# Side-chain changes in a minibinder against YbeY

The starting design is a 63-residue minibinder that lays two helices against the endoribonuclease YbeY from Anaplasmataceae. All structures and binding outcomes here are computed, not measured.

Target sequence: MIEVNIHTRGWYKLVGKPKTSAKRVIRFCLSELDITKYDPKVFVVLANDALLLELNSQYRGIHKATNVLSFSYEKLSPGCCLGEIYLSMERIAEESLEMDVAVRSHFFHMLIHGMLHILGYDHEEPEEAITMQALEVGLLAKLGIRNPYVPRET

Starting binder: MKKLFKRFKRLFLKEYKEFSEKFGGPAFATFFLLFVRKFKDAENFSDEELVEKAKEFFKEVAR

Predicted complex (target, then binder):
């Protein structure tokens, strides 16, 4: 069960069919990781800097907006409430311009990043970071998106 | 707030999942944020009172 809430209406201008696209990317992740059979509940909130600032301040004590904020609730099991992924519209728009990448590509990357986090992947340790990054790159490649961790400038 | 969120999650996450599937409503972390704004003394609630107030508040924020 994948639910997507459009908290901030500006998302419709930022990406085409943001709700449909988010659901497809999350389902794609479940399929590629062979966990569709668990039918986990994943909630995605397409929001803005103001909401992510509030959440980041309240839950982490960090008084700053962020591009993605994830809440991991239950371990993977049939019908579990796996977690929630919050995305900031402004951060994704600005970062896409800074990185010179398509907004839709960066949006998909942030969804995958958040999804791996609620599944329990992490990047606090170097080996964990390598594993998580490799999964992100592989999933993005299957969506036709270049490796975001390789600089484009030369 | 971390202790209260862990307690709120332990007591209400399963039921909230069922409520949100049937009636819609905000994501759980957003719901908790709104809840603690409404009930500033929530850390002093009993477990029963916390769940009861959470159910009442869900009805207010769900349409």
């Amino acid at each position: 069960m994948i639910e997507v809430n459009i908290h901030t209406r500006g998302w419709y201008k930022l990406v085409g069919k943001p709700k449909t696209s988010a659901k497809r990317v999350i389902r794609f992740c479940l399929s590629e990781l062979d966990i569709t059979k668990y039918d986990p509940k994943v909630f995605v909130v397409l929001a803005n800097d103001a909401l992510l600032l509030e959440l980041n301040s309240q839950y982490r004590g960090i008084h700053k907006a962020t591009n993605v904020l994830s809440f991991s609730y239950e371990k993977l099991s049939p019908g579990c409430c796996l977690g929630e992924i919050y995305l900031s519209m402004e951060r994704i728009a600005e970062e896409s311009l800074e990185m010179d990448v398509a907004v839709r590509s960066h949006f998909f990357h942030m969804l995958i990043h958040g999804m791996l986090h609620i599944l329990g992947y992490d990047h606090e340790e170097p080996e964990e970071a390598i594993t998580m990054q490799a999964l992100e790159v592989g999933l993005l490649a299957k969506l036709g998106i270049r490796n975001p961790y390789v600089p484009r400038e030369t | 707030m971390k202790k209260l969120f862990k307690r709120f999650k332990r007591l209400f996450l399963k039921e909230y999942k069922e409520f949100s599937e049937k009636f819609g409503g905000p994501a759980f972390a957003t719901f908790f944020l709104l809840f603690v704004r409404k009930f500033k003394d929530a850390e002093n609630f009993s477990d029963e009172e916390l769940v009861e107030k959470a159910k009442e508040f869900f009805k207010e924020v769900a349409r």

In the binder's first helix, Phe5, Lys9 and Leu13 line up along target Tyr73. Ala27, in the connecting loop, rests on target Phe43 and Glu84. The second helix begins with Phe28, Ala29 and Thr30, whose backbone hydrogen-bonds to target Tyr59, Tyr73, Glu84 and Tyr86.

Each candidate is made from the parent, the best design so far. Residues belong to the binder unless marked as the target's.

## Ala27Glu/Phe28Asn/Phe32Ala

What happens when the loop gains an acid and the second helix loses two rings?

Result: The predicted effect is strongly negative, with no reliable binding pose. Glu27 may be repelled by target Glu84, and the rings that lie against target Tyr73 and Tyr59 in the parent are gone.

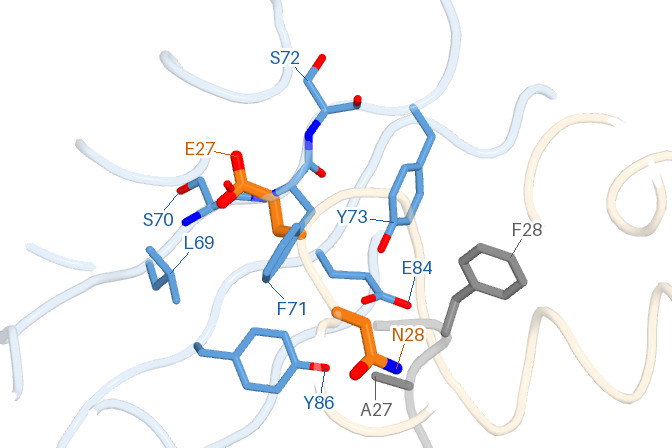
Ala27Glu/Phe28Asn overlaid on the parent's pose, with old side chains gray, new ones orange and target residues, including Tyr73 and Glu84, blue. Dashes in these pictures mark polar contacts in a single prediction; the text follows the consensus of the predictions, so the two can differ.

## Phe5Tyr/Glu21Lys/Ala27Asn

How do an added hydroxyl, a reversed charge and a loop amide fare?

Result: Their predicted effect is strongly negative, and the binder cannot be placed with confidence. Asn27 may crowd target Phe43 and Glu84, while Lys21 would face the like charge of target Lys41.

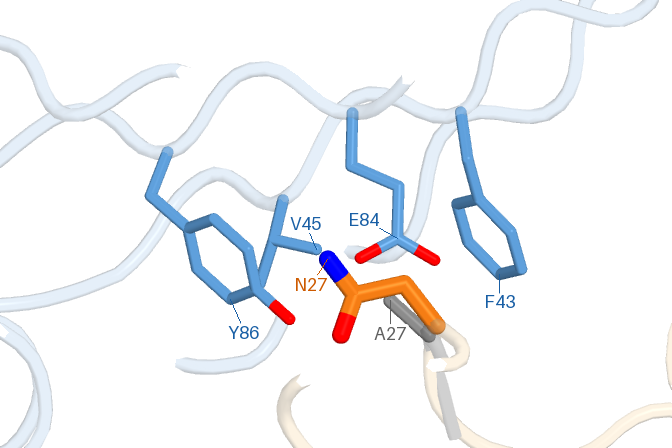
Ala27Asn overlaid on the parent's pose, near target Phe43 and Glu84.

## Met1Asn/Arg37Tyr

Do these changes at the interface's edge matter?

Result: The predicted effect is about neutral, so the parent stays. Asn1 hydrogen-bonds to target Gln58 where methionine packed, and Tyr37 replaces a salt bridge to target Glu54 with a hydrogen bond. The exchanges appear to balance.

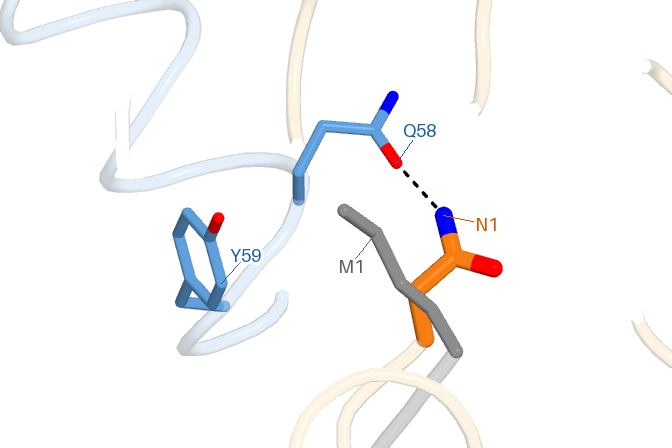
Met1Asn beside target Gln58 and Tyr59.

## Leu13Gly/Ala27Ile/Phe28Ser

What follows from enlarging the loop residue while shrinking two helix residues?

Result: A large negative effect is predicted, and no dependable pose emerges. Leu13 and Phe28 both cover target Tyr73 in the parent, which glycine and serine can hardly do. Branched Ile27 may also be too bulky.

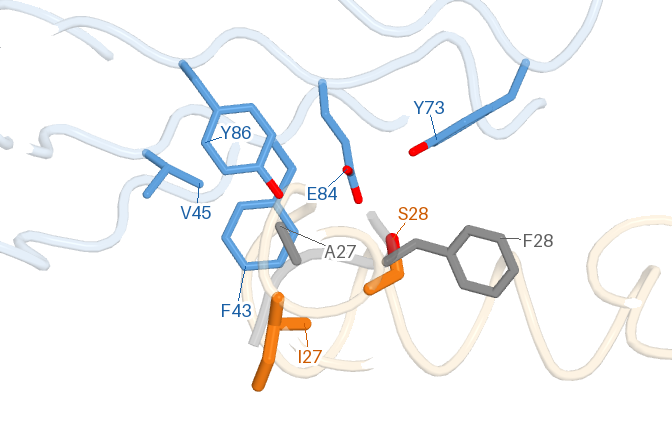
Ala27Ile/Phe28Ser overlaid on the parent's pose, near target Phe43, Tyr73 and Glu84.

## Phe28Leu/Thr30Glu

How does the start of the second helix respond to leucine and glutamate?

Result: The predicted effect is positive, and this candidate becomes the parent. Leu28 preserves the packing on target Tyr73 and the backbone bond to target Glu84, so a ring seems unnecessary here. Glu30 gives up threonine's side-chain hydrogen bond to target Tyr86 but lies against that ring and keeps the backbone bond. Elsewhere, Lys2 reaches target Tyr59 and Arg60, and Leu13 meets target Cys81.

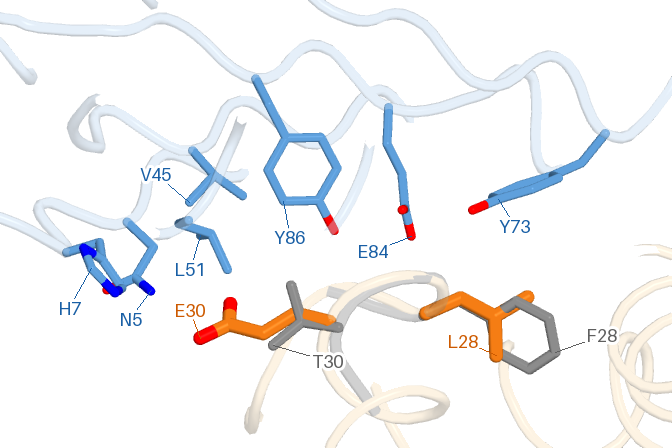
Phe28Leu/Thr30Glu with target Tyr73, Glu84 and Tyr86.

## Lys9Met/Leu28Tyr

What do methionine and tyrosine do around target Tyr73?

Result: This pair has a negative predicted effect. Tyr28 keeps leucine's contacts, but Met9 only grazes target Tyr73, where lysine packed, and Phe5 loses that ring too. Thinner coverage of the tyrosine may be the cost.

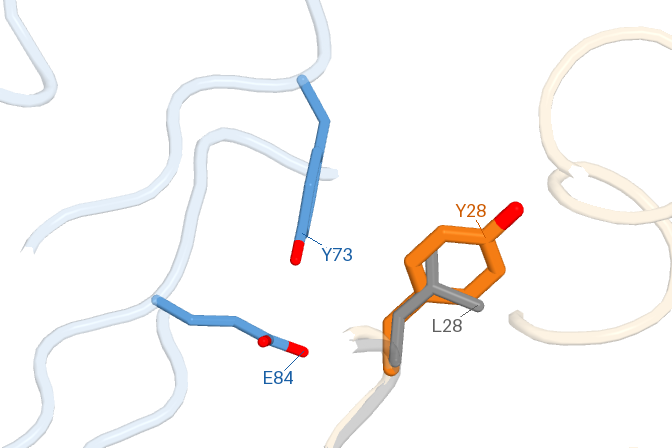
Leu28Tyr beside target Tyr73 and Glu84.

## Ala27Ser/Leu33Tyr

What comes of a loop serine and another ring on the second helix?

Result: The predicted effect is strongly negative, leaving the pose uncertain. Serine adds polarity beside target Phe43, and tyrosine may not fit leucine's place against target Glu54, Leu55, Gln58 and Tyr59. Either could be responsible.

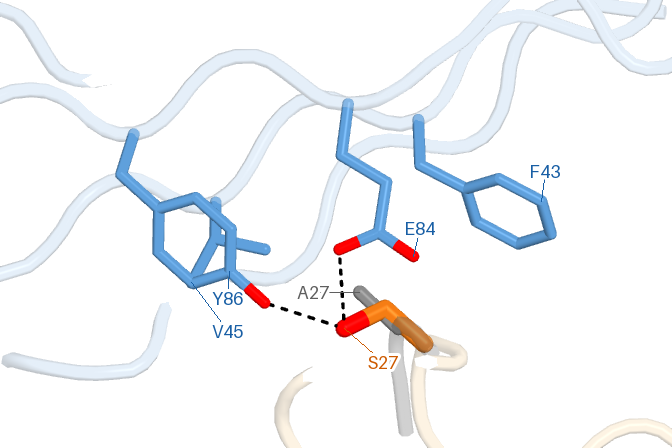
Ala27Ser near target Phe43, Glu84 and Tyr86.

## Lys9Phe/Tyr16Trp/Leu33Val

How do two large aromatics combine with a shorter aliphatic side chain?

Result: Together their predicted effect is negative. Phe9 stays on target Tyr73, and Trp16 packs against target Phe43, which tyrosine only brushed. However, Val33 falls short of target Leu55, Leu13 leaves target Tyr73, and Lys2 loses its packing. These losses may outweigh the gains.

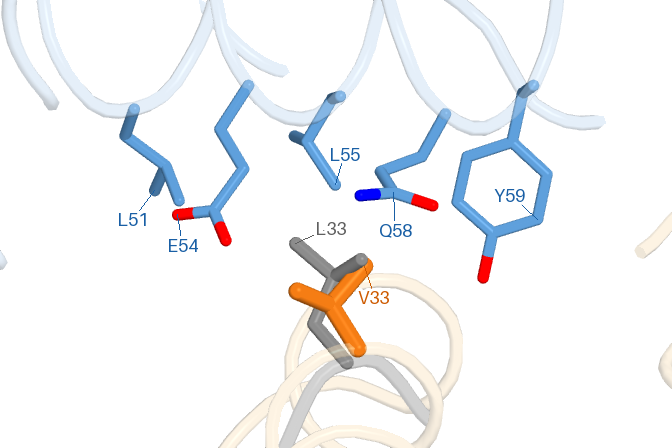
Leu33Val facing target Glu54, Leu55, Gln58 and Tyr59.

## Lys17His/Ala29Leu

What happens with histidine at 17 and a larger side chain at 29?

Result: A strongly negative effect is predicted, without a trustworthy pose. Ala29 nestles among target Tyr59, Phe71 and Tyr86, where leucine probably lacks room. Mostly uncharged histidine is also unlikely to keep Lys17's salt bridge to target Glu74.

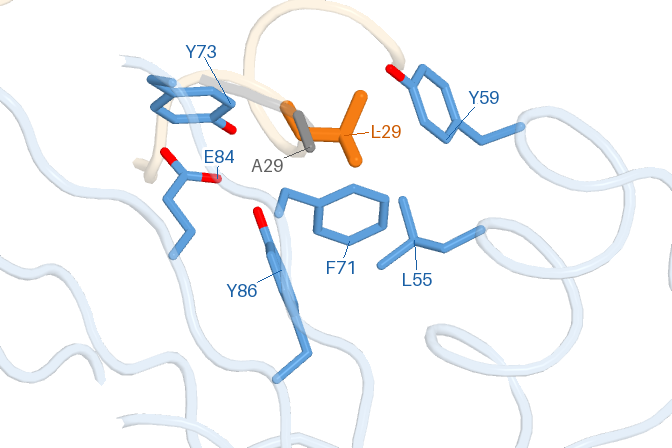
Ala29Leu among target Tyr59, Phe71 and Tyr86.

## Phe5Tyr/Lys9Phe

How do these two first-helix changes fare as a pair?

Result: The predicted effect is positive, and both carry forward. Phe9 spans target Tyr59 and Tyr73, whereas lysine reached only the latter. Tyr5 retains just target Tyr59. Ring-to-ring packing plausibly makes up for that loss and for Lys2's lost contacts.

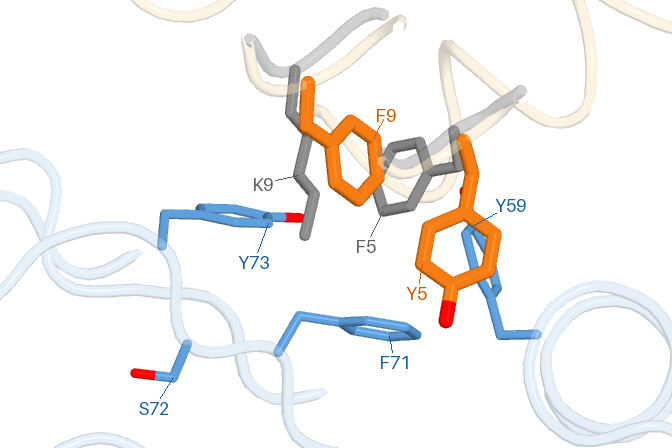
Phe5Tyr/Lys9Phe with target Tyr59 and Tyr73.

## Tyr16Trp/Ser20Lys/Arg37Lys

What does tryptophan do alongside two new lysines?

Result: A positive predicted effect makes this the new parent. Trp16 rests on target Phe43 and Cys81. Lys20 trades serine's hydrogen bond to target Lys41 for a salt bridge to target Glu3 and contact with target Phe43. Lys37 keeps the bridge to target Glu54. Fuller coverage of the target's strands may explain the gain.

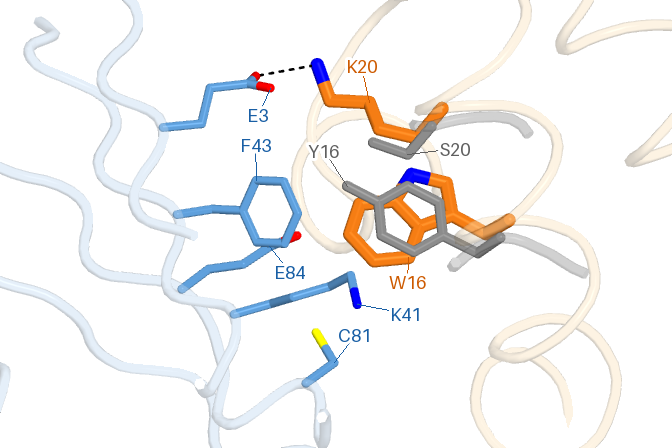
Tyr16Trp/Ser20Lys with target Glu3, Phe43 and Cys81.

## Tyr5Asn/Ala29Ser

What do two small polar residues do beside target Tyr59?

Result: The predicted effect is strongly negative. The contacts alone do not explain it: both positions keep their partners, and Ser29 adds hydrogen bonds to target Tyr73 and Glu84. Burying a hydroxyl may cost more than those bonds repay, or the ring at 5 may be missed.

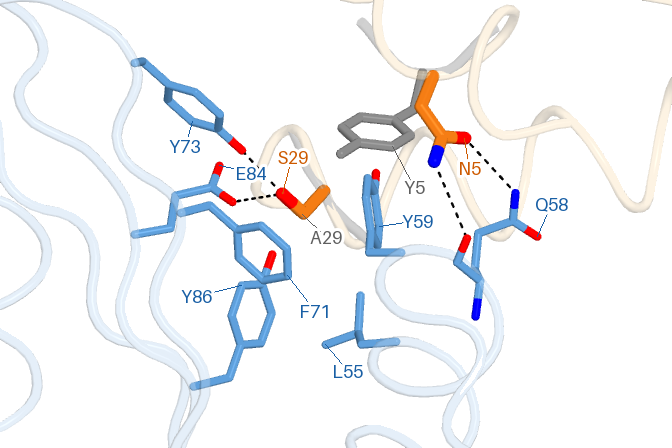
Tyr5Asn/Ala29Ser with target Tyr59, Tyr73 and Glu84.

## Leu28Val/Glu30Tyr

How do valine and tyrosine fare on either side of Ala29?

Result: They have a large negative predicted effect. Their contacts persist and Tyr30 adds target His7, so the cause is unclear. Valine branches close to the backbone and might strain this helical turn.

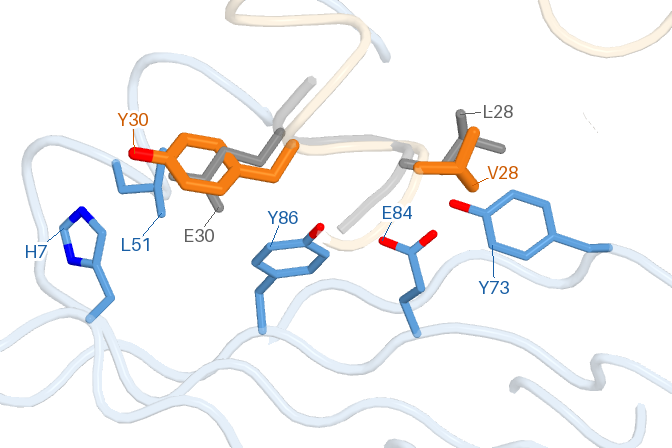
Leu28Val/Glu30Tyr with target His7, Tyr73 and Tyr86.

## Leu13Arg/Ala29Leu/Glu30Phe

What happens when three interface residues all grow?

Result: The predicted effect is strongly negative, and no convincing pose remains. Leu29 again probably overfills its pocket. Arg13 and Phe30 could also disturb the parent's packing on target Tyr73 and Tyr86, respectively.

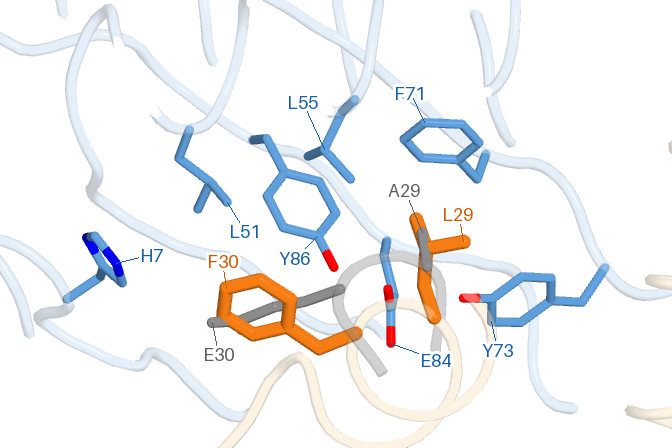
Ala29Leu/Glu30Phe near target Leu51, Phe71 and Tyr86.

## Lys17Leu/Ala29Pro

What follows from leucine at 17 and proline in the pocket?

Result: Here the predicted effect is negative. Pro29 retains alanine's packing, but backbone bonds to target Tyr73 and Glu84 vanish, probably because proline lacks an amide hydrogen. Glu30 also loses its backbone bond to target Tyr86. Leu17 exchanges the bridge to target Glu74 for contact with target Lys41 and Phe43.

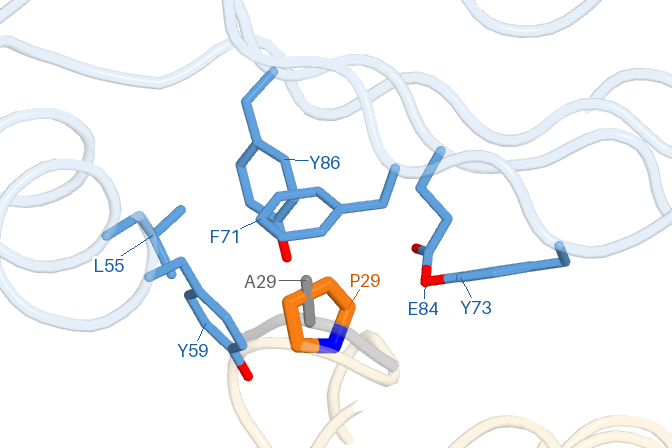
Ala29Pro among target Tyr59, Tyr73, Glu84 and Tyr86.

## Lys17Leu/Phe32Ala/Leu33Val

How does the same leucine fare with two smaller residues on the second helix?

Result: The predicted effect is positive, and all three changes are kept. Leu17 gives up the salt bridge and covers target Phe43 and Cys81, a nonpolar patch likely to suit it. Ala32 nearly withdraws from the interface, while Tyr5 gains a hydrogen bond to target Gln58, formerly Phe32's neighbor. Val33 swaps target Leu55 for target Tyr59. No single change can claim the credit.

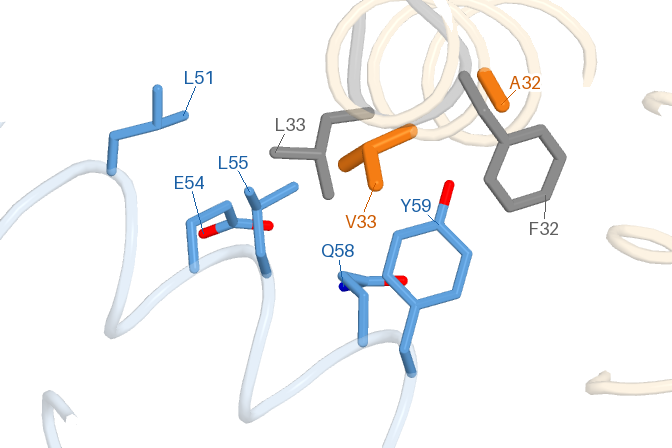
Phe32Ala/Leu33Val facing target Glu54, Gln58 and Tyr59.

## What this target wants from a binder

The last candidate is the best overall, with a strongly positive predicted effect relative to the start. It carries Phe5Tyr/Lys9Phe/Tyr16Trp/Lys17Leu/Ser20Lys/Phe28Leu/Thr30Glu/Phe32Ala/Leu33Val/Arg37Lys.

Final binder: MKKLYKRFFRLFLKEWLEFKEKFGGPALAEFAVLFVKKFKDAENFSDEELVEKAKEFFKEVAR

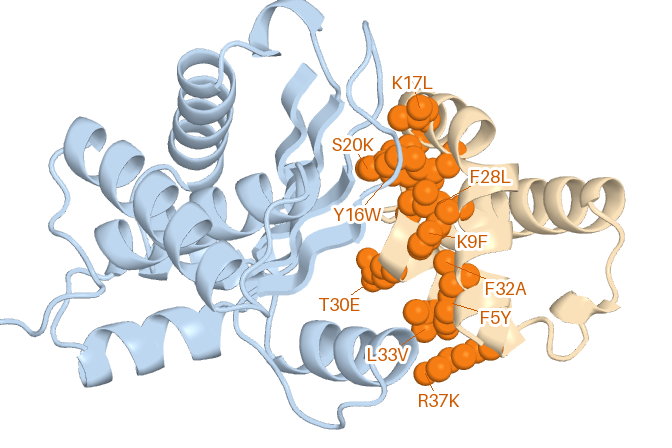
The final complex, with the target pale blue, the binder pale orange and side chains that differ from the start as orange spheres.

The predictions favor an anchor of Leu28, Ala29 and Glu30, with its backbone free to hydrogen-bond to target Tyr59, Tyr73, Glu84 and Tyr86. Around it they favor aromatics at 5 and 9 against target Tyr59, leucine at 13 on target Tyr73, and hydrophobic residues at 16 and 17 over target Phe43. A modest aliphatic residue suits 33, and positive charges at 20 and 37 pair with target Glu3 and Glu54.

They argue against larger or more polar residues at 27 and 29: every candidate replacing either alanine fares worse, although each also carries other changes. Context matters elsewhere, since Lys9Phe, Tyr16Trp and Leu33Val are unfavorable together in one parent, yet all appear in the final design.